The target is a TfoX N-terminal domain-containing protein from Euryarchaeota, possibly a single domain of it. The binder is a 113-residue nanobody, numbered sequentially rather than by an antibody scheme.

Target sequence: MPFYTETESQQVREKFEEIVLPWPEVTKKKMFGSPTYSARGTIFAMLVNGGIILSQLDEAQKAALLSGTDAEYFVAHGRVIKKWVLIRIQDTGEVERFIPFIEASYHRAMK

Starting nanobody: QVQLQESGGGLVQAGGSLRLSCAASGNISSIDFMGWYRQAPGKEREFVAAIAINGWTNYADSVKGRFTISRDNAKNTVYLQMNSLKPEDTAVYYCASEDGSYWGQGTQVTVSS

Modelled complex:
């Protein structure tokens, strides 16, 4: 199953980009067919169908997301992959609700 | 450091099949995505297929239904099964990790008509 398609995710991508592309030193590229965003060469977010993956959150930030939202870790063969947190996004309005976490991931990538 | 080693390339007639392998070694504990790119002479490198550690996959439109990516986590190896090969699939195929920092040296696939 594809994990990113423009037909499914274009509106969320456009809203996400409206927010993050103006931020200093953000660059966009496609990695593995998915829009991927870096700050100073460090990836802080990747878009997938149905959500946003954040890659630079600290443990307290991950705990806050996991306890207060439908966010989840990746799981592979019963092993939790704790580096990446998936925020579930159903529509463009939900992107704004997660700006503090998106921004946190960005700021850690900038360090 | 992560090292990526491709194998399985070669010469094949149109309609044939090949299976590429990419073995990952070194500091691999943080590799969540692996995949394949290809570059034909005079063309830009293009995405082919990717697999996440959780089994999610993605394919370029040009290879959907013909290529299958799979992963053996115990061996830290990713495979690309390429069926119904066409001359347009001729390229050097590169294995890559999620951050784009690690690339294999490439394996040549040549599909003759």
């Amino acid at each position: 199953m594809p994990f990113y398609t423009e037909t499914e995710s274009q509106q969320v991508r456009e809203k996400f980009e409206e927010i993050v592309l103006p931020w200093p030193e953000v660059t966009k590229k496609k990695m593995f067919g998915s829009p991927t965003y870096s700050a100073r060469g460090t990836i802080f977010a990747m878009l997938v169908n149905g959500g946003i993956i954040l890659s630079q959150l600290d443990e307290a930030q991950k705990a806050a997301l996991l306890s207060g939202t439908d966010a989840e870790y990746f799981v592979a063969h019963g092993r939790v992959i704790k580096k990446w947190v998936l925020i579930r996004i159903q529509d463009t309005g939900e992107v704004e609700r997660f700006i503090p976490f998106i921004e946190a991931s960005y700021h850690r990538a900038m360090k | 450091q992560v090292q990526l080693q491709e194998s399985g390339g070669g010469l094949v007639q149109a309609g044939g099949s090949l299976r590429l392998s990419c073995a990952a070694s070194g500091n691999i504990s943080s590799i969540d995505f692996m995949g394949w790119y290809r570059q034909a002479p005079g063309k830009e490198r293009e995405f082919v297929a990717a697999i996440a550690i959780n089994g999610w996959t993605n394919y370029a439109d040009s290879v959907k239904g013909r290529f299958t990516i799979s992963r053996d986590n115990a061996k830290n190896t990713v495979y690309l099964q390429m069926n119904s090969l066409k001359p347009e699939d001729t390229a050097v195929y590169y294995c890559a990790s999620e951050d784009g920092s690690y690339w294999g040296q490439g394996t040549q696939v040549t599909v003759s008509s």

The target's site combines strand residues, including Met31, Met46, Val48 and Ile53, with loop residues, including Phe3, Phe32, Phe74, Ile81, Lys83 and Trp84. Every structure and outcome here is computed, with nothing measured in a laboratory. Each mutant carries replacements in the nanobody and is compared with the parent, the best design up to that point.

## Mutant 1

Gly35Ala, Asn54Pro and Ser97Gly come together. Gly35 and Ser97 only graze target Phe32, while Asn54 in CDR2 rests on target Phe74. The mutant is predicted to be a weaker binder than the starting design. It has no reliable pose, so its contacts are unknown. Proline may distort CDR2, but no replacement is isolated, and the parent stays.

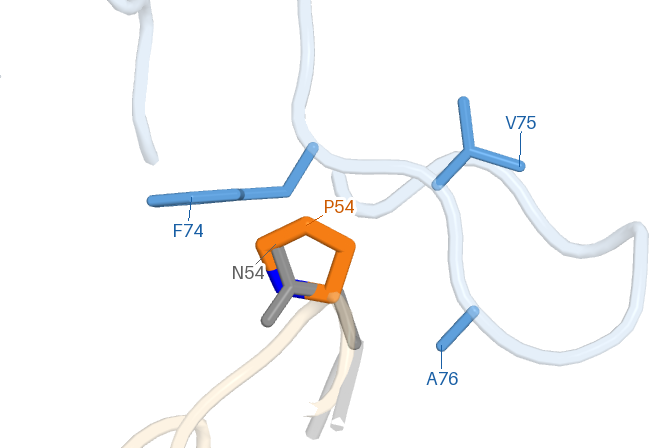
Asn54Pro laid onto the parent's pose near target Phe74, Val75 and Ala76, with the old side chain gray, the new one orange and target residues blue. Throughout, dashed lines are the polar contacts of just the one model drawn; a bond that most other predictions lack is treated as absent in the text.

## Mutant 2

The replacements are Ser30Asp and Asp32Gly in CDR1 and Gly100Tyr in CDR3. Ser30 brushes target Lys83, Asp32 packs against and hydrogen-bonds to target Trp84, and Gly100 skims target Met31. In this model, the set appears to leave the nanobody far better at binding.

Tyr100 now lies against target Met31, while Asp30 and Gly32 make only glancing contact. Elsewhere, the backbone of binder Ile28 hydrogen-bonds to target Arg79, and binder Ala52 reaches target Phe74, although binder Arg71 comes near the like-charged Arg79. Removing a charge from a hydrophobic patch may help, as may the tyrosine, but the credit cannot be divided. All three replacements carry forward.

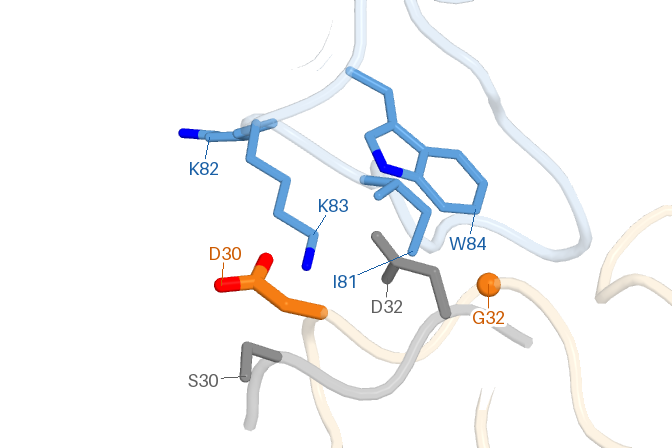
Asp32Gly and Ser30Asp beside target Ile81, Lys82, Lys83 and Trp84.

## Mutant 3

Gly32Ile changes a residue that scarcely reaches target Ile81 and Trp84. With it in place, predicted binding rises sharply.

Ile32 packs against target Phe74, Ile81 and Trp84, probably filling a hydrophobic hollow that glycine leaves empty. The loop also resettles: the backbone hydrogen bond to target Arg79 passes from binder Ile28 to Ser29, and the Asp30 backbone bonds to target Lys83. Binder Phe33 gains target Ile53, while it and Ala52 lose target Phe74. This mutant becomes the parent.

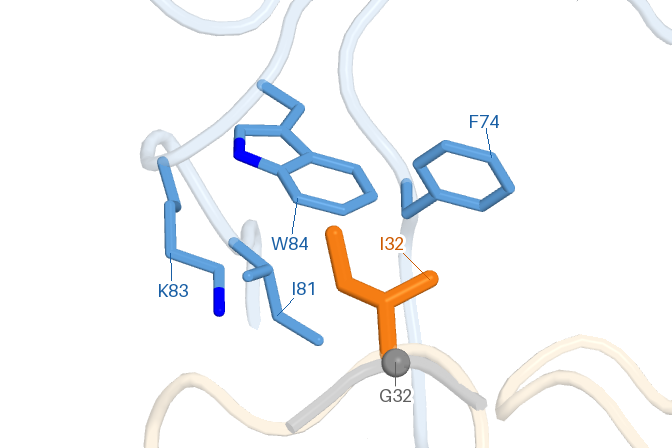
Gly32Ile among target Phe74, Ile81, Lys83 and Trp84.

## Mutant 4

Asp30Ser, Ile32Asp and Ile53Val are combined. Asp30 contacts target Lys83, Ile32 occupies the hollow, and binder Ile53 in CDR2 covers target Phe74, Ala76 and Ile81. Once these are made, the nanobody is expected to grip far more loosely than the parent. No dependable pose emerges. Returning a charge to the hydrophobic hollow is a plausible cause, though this mutant alone cannot establish it.

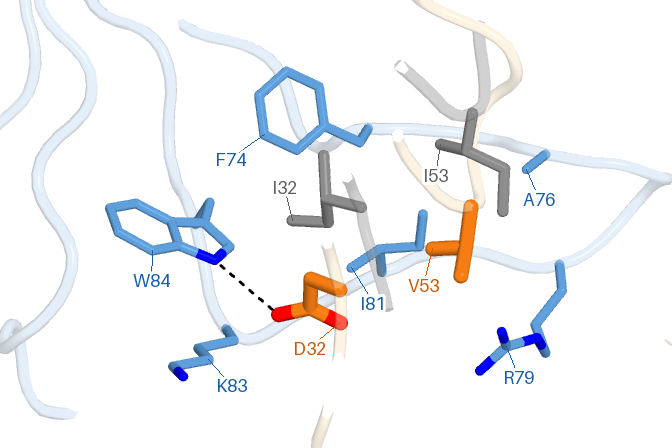
Ile32Asp and Ile53Val with target Phe74, Ala76, Arg79, Ile81, Lys83 and Trp84.

## Mutant 5

Here the replacements are Ile32Leu, Phe33Val and Asn58Asp. Next to Ile32 in its hollow, Phe33 contacts target Phe3, Phe32, Met46, Ile53 and Trp84. Asn58 in CDR2 hydrogen-bonds to the target backbone at Phe3, Tyr4 and Phe32. The mutant is a much weaker binder by prediction, and its placement is uncertain. Valine has less reach than phenylalanine, and aspartate lacks asparagine's hydrogen-bond donor, so either could contribute.

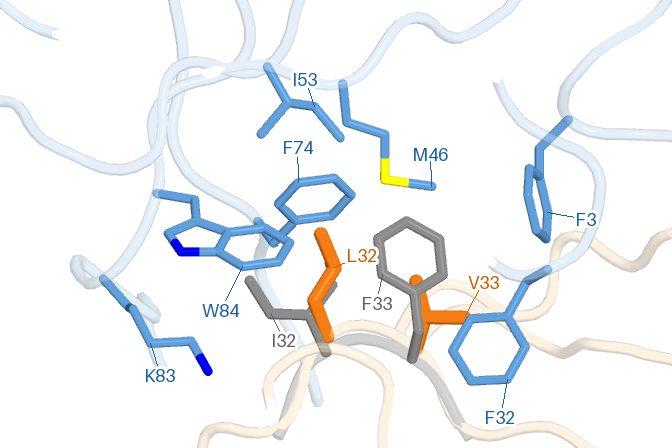
Phe33Val and Ile32Leu laid onto the parent's pose near target Phe3, Phe32, Met46, Phe74 and Trp84.

## Mutant 6

Asp30Ser is now tried alone. Asp30 leans on target Lys83 and hydrogen-bonds to it through its own backbone. The modelled nanobody appears no better or worse at binding. Serine keeps both interactions, and binder Ile32 also reaches Lys83. A backbone bond needs no particular side chain, which may explain why the charge is dispensable. The parent is unchanged.

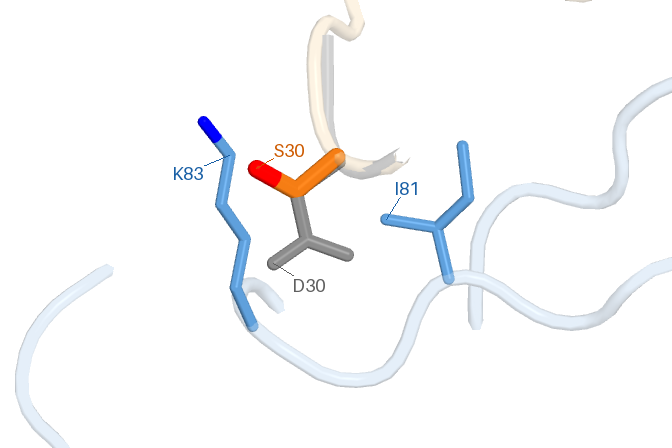
Asp30Ser beside target Ile81 and Lys83.

## Mutant 7

Ala96Val alters a CDR3 residue that sits against target Phe32. With valine in place, computed binding falls. Val96 still touches Phe32, and new contacts appear: binder Ile32 with target Lys83, binder Trp56 with target Met1, and binder Tyr100 with the backbone of target Lys30. These do not explain the decline, though a branched side chain may crowd the Phe32 ring. Alanine stays.

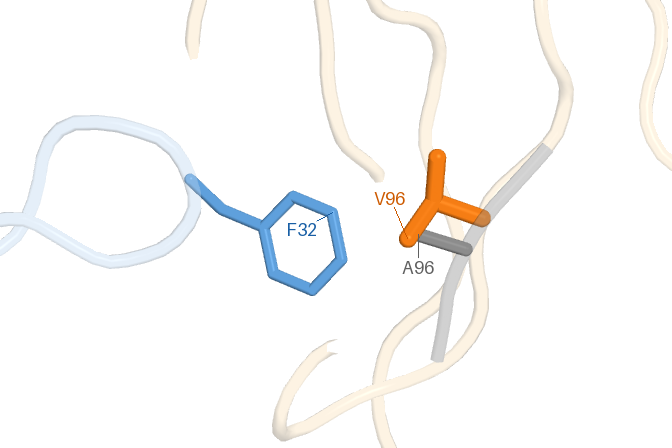
Ala96Val next to target Phe32.

## Mutant 8

This mutant carries Asp30Asn, Phe33Ser and Ala96Gly. Asp30 touches target Lys83, Phe33 sits in the target's aromatic cluster, and Ala96 meets target Phe32. The predicted grip is far looser than the parent's, with no trustworthy pose. Phe33Ser and Ala96Gly both remove nonpolar surface around target Phe32, a likely cost, but their effects are not separated.

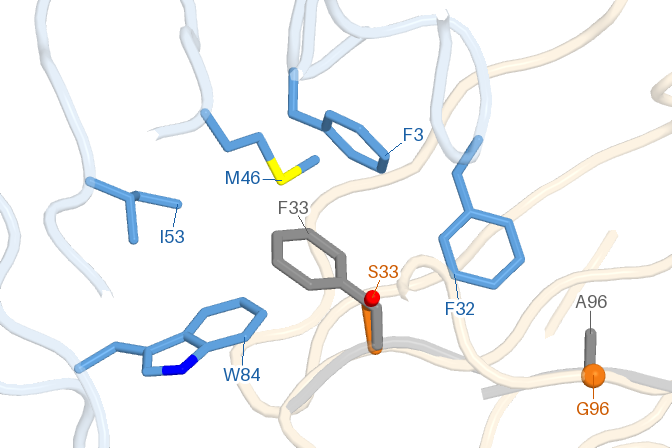
Phe33Ser and Ala96Gly laid onto the parent's pose near target Phe3, Phe32, Met46, Ile53 and Trp84.

## Mutant 9

Ile32Val, Asn58Arg and Ser97Asn are made together. Ile32 lies against target Phe74, Ile81 and Trp84, Asn58 bonds to the target backbone, and Ser97 grazes target Phe32. The result is predicted to be a far weaker binder, and the model cannot place it firmly. Arginine may be too long for the asparagine's hydrogen bonds, and valine may underfill the hollow.

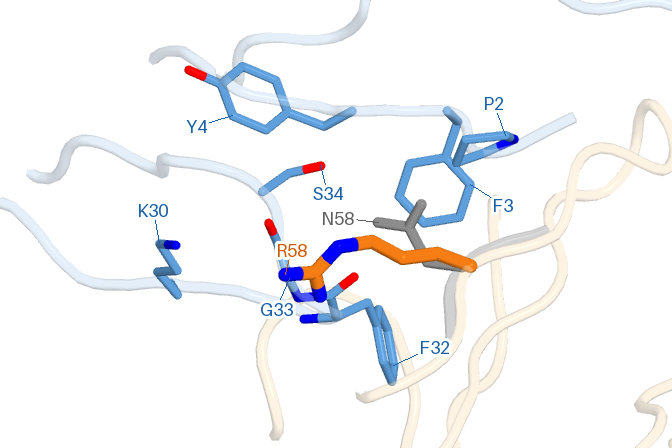
Asn58Arg laid onto the parent's pose near target Phe3, Tyr4, Phe32 and Gly33.

## Mutant 10

Ile32Glu and Phe33Leu change the hydrophobic pair in CDR1 that flanks target Trp84. Glu98Asn changes a CDR3 residue that forms a salt bridge with target Lys83 and packs along target Met31, Lys83 and Trp84. In the model, they leave the nanobody much worse at binding.

Glu32 loses target Phe74, Leu33 loses target Ile53, and Asn98 gives up the salt bridge, only brushing target Met31 and Phe32. Binder Asp30 drops its bond to Lys83, and binder Trp56 trades target Val48 for Met1. Poorer packing and lost charge pairing could both matter.

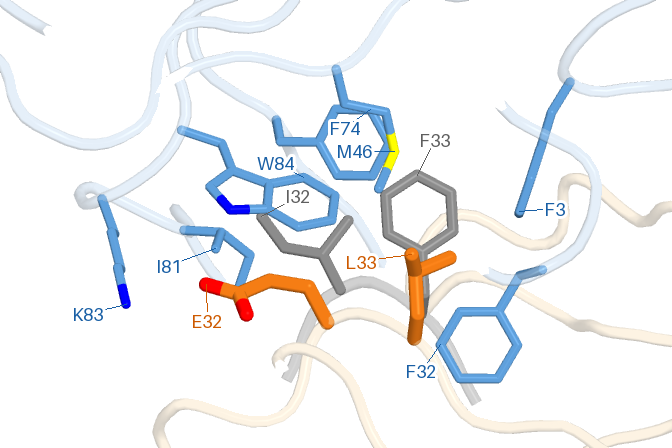
Phe33Leu and Ile32Glu among target Phe3, Phe32, Met46, Phe74, Ile81 and Trp84.

## Mutant 11

The replacements are Ser29Asn, Asn54Ser and Ser97Arg. The Ser29 backbone bonds to target Arg79, Asn54 rests on target Phe74, and Ser97 is just within reach of target Phe32. With these in place, predicted binding falls steeply, and the pose is unresolved. Arginine may be hard to accommodate near Phe32, but the cause remains open.

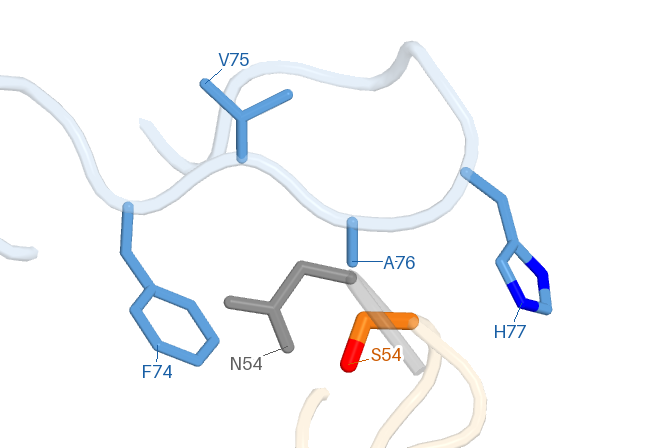
Asn54Ser beside target Phe74, Val75, Ala76 and His77.

## Mutant 12

Gly35Tyr acts alone on a residue that lightly touches target Phe32. Once it is made, the nanobody is expected to hold the target far more loosely. No convincing pose is found. Glycine probably leaves room for the Phe32 ring, which tyrosine would take up. The predicted decline of the mutant containing Gly35Ala fits this reading without proving it.

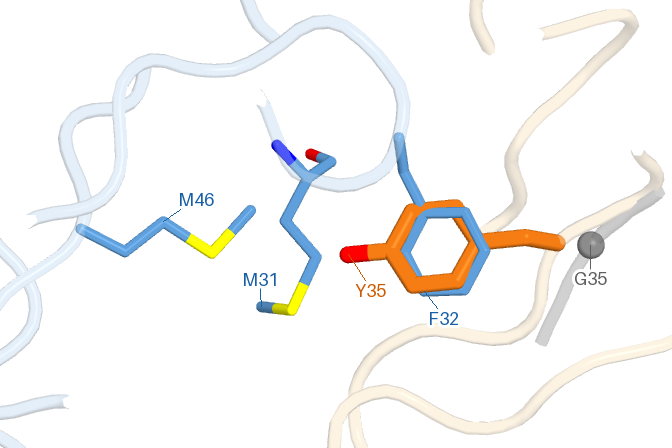
Gly35Tyr laid onto the parent's pose near target Met31, Phe32 and Met46.

## Mutant 13

Ile32Asn, Asn58Val and Glu98Lys change the residue in the hollow, the one bonded to the target backbone and the partner of target Lys83. The mutant is computed to be a much weaker binder and has no settled pose. Each replacement is suspect: asparagine brings polarity to a nonpolar spot, valine's side chain cannot hydrogen-bond, and lysine would face a like charge.

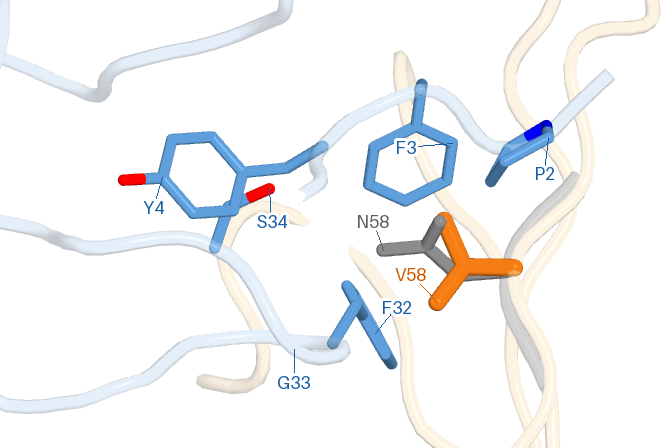
Asn58Val laid onto the parent's pose near target Phe3, Tyr4, Phe32 and Gly33.

## Mutant 14

Thr57Asp changes a CDR2 residue whose backbone pairs with that of target Met1 and Phe3. In this model, binding appears neither better nor worse. Asp57 keeps the pairing and adds a hydrogen bond to the Met1 backbone. The main chain seems to do the work here, and the added bond may only offset the cost of taking aspartate out of water. Threonine stays.

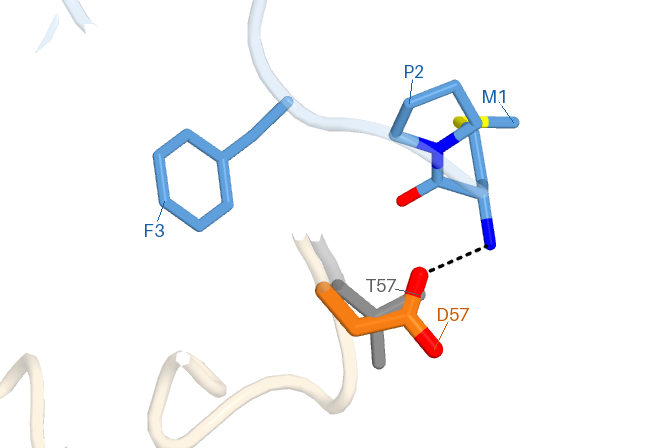
Thr57Asp alongside target Met1, Pro2 and Phe3.

## Mutant 15

Asp30Ser, Ile53Val and Ser101Asp come together. Asp30 touches target Lys83, binder Ile53 covers target Phe74, Ala76 and Ile81, and Ser101 in CDR3 has no lasting target contact. With these in place, predicted binding rises.

Ser30 and Val53 keep their predecessors' contacts, Asp101 makes no steady contact either, and binder Ile32 gains target Lys83. That gain also accompanies the neutral Asp30Ser alone, so the contacts do not explain the improvement. All three replacements carry forward. Since Ser30 and Val53 are tolerated here, Ile32Asp is the likeliest cause of the decline in mutant 4.

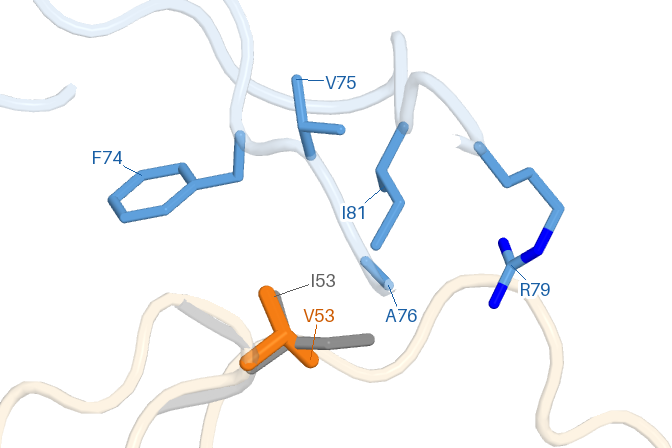
Ile53Val with target Phe74, Val75, Ala76, Arg79 and Ile81.

## Mutant 16

Ala50Phe changes a CDR2 residue in contact with target Phe3 and Phe32. The nanobody is then predicted to grip far more loosely than the new parent, and it lacks a reliable pose. Alanine already reaches both target rings, so a phenyl group probably has no room. Alanine is retained.

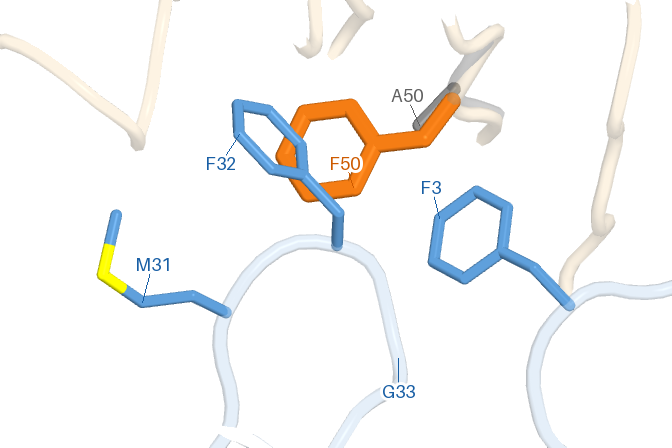
Ala50Phe laid onto the parent's pose near target Phe3, Met31, Phe32 and Gly33.

## Mutant 17

Glu98Leu replaces the residue that pairs with target Lys83 and lies along target Met31 and Trp84. This mutant is predicted to be a far weaker binder. Leu98 keeps Met31 and Trp84 and adds target Phe32, Ile43 and Met46, but the salt bridge is gone and binder Ile32 loses Lys83. Wider hydrophobic contact apparently cannot replace the charge pair, consistent with the mutants carrying Asn98 or Lys98. Glutamate stays.

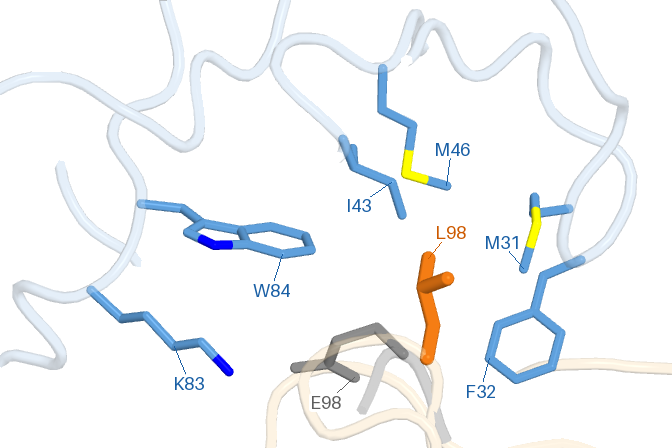
Glu98Leu among target Met31, Phe32, Ile43, Met46, Lys83 and Trp84.

## Mutant 18

The replacements are Ser29Leu, Phe33Gly and Tyr102Gly. The Ser29 backbone bonds to target Arg79, Phe33 sits in the aromatic cluster, and Tyr102 has no steady target contact. The model leaves this nanobody much worse at binding.

Leu29 meets target Ile81 but loses the Arg79 bond, Gly33 only skims target Phe32, and Gly102 stays clear of the target. Binder Ser30 and Ile32 both lose target Lys83. Removing the Phe33 ring is the probable main cost, though it is not isolated.

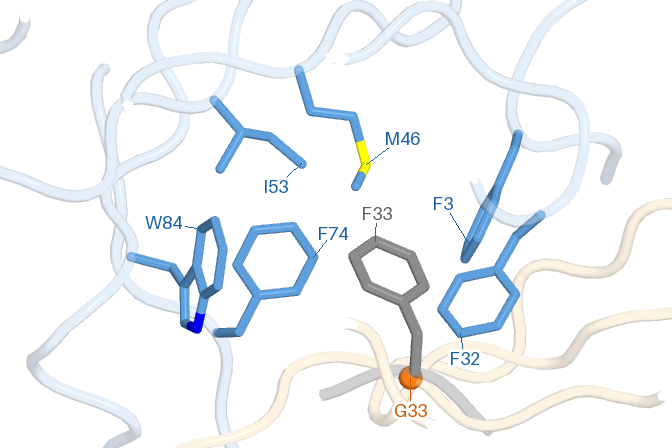
Phe33Gly with target Phe3, Phe32, Met46, Ile53, Phe74 and Trp84.

## The resulting design

Mutant 15 is the best overall, with a confidently modelled interface and far better predicted binding than the start. Its net replacements are Asp32Ile, Ile53Val, Gly100Tyr and Ser101Asp, although neither Tyr100 nor Asp101 holds a steady contact in the final model.

Final nanobody: QVQLQESGGGLVQAGGSLRLSCAASGNISSIIFMGWYRQAPGKEREFVAAIAVNGWTNYADSVKGRFTISRDNAKNTVYLQMNSLKPEDTAVYYCASEDYDYWGQGTQVTVSS

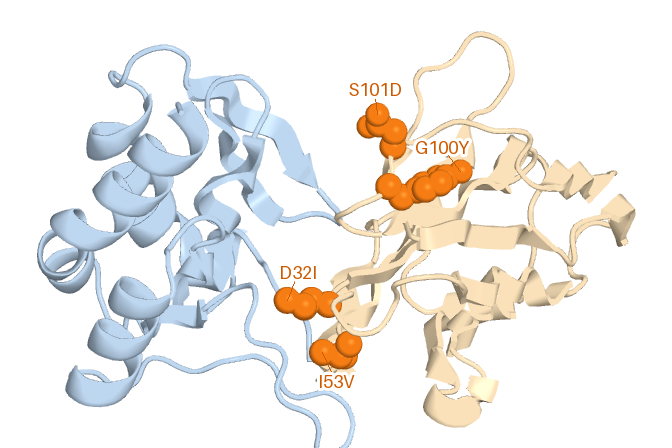
The whole final complex, with the target pale blue, the binder pale orange and side chains that differ from the start as orange spheres.

## What this target wants

The predictions favor isoleucine at binder position 32, filling the hollow between target Phe74, Ile81 and Trp84, and glutamate at 98, paired with target Lys83. Single replacements support both. They also favor the ring of binder Phe33 and the backbone-bonding amide of Asn58, although these positions change only in combinations.

Around target Phe32, the models favor small binder residues, namely Gly35, Ala50 and Ala96, alongside the untested framework contacts Tyr37 and Phe47. Binder Val53, Asn54 and Trp56 cover target Phe74. Binder positions 30 and 57, which hydrogen-bond through their backbones, accept the small polar and acidic residues tried.

The predictions argue against adding bulk near target Phe32, putting glycine or a polar side chain at binder position 32, shrinking binder Phe33, or trading the Glu98 salt bridge for more hydrophobic contact.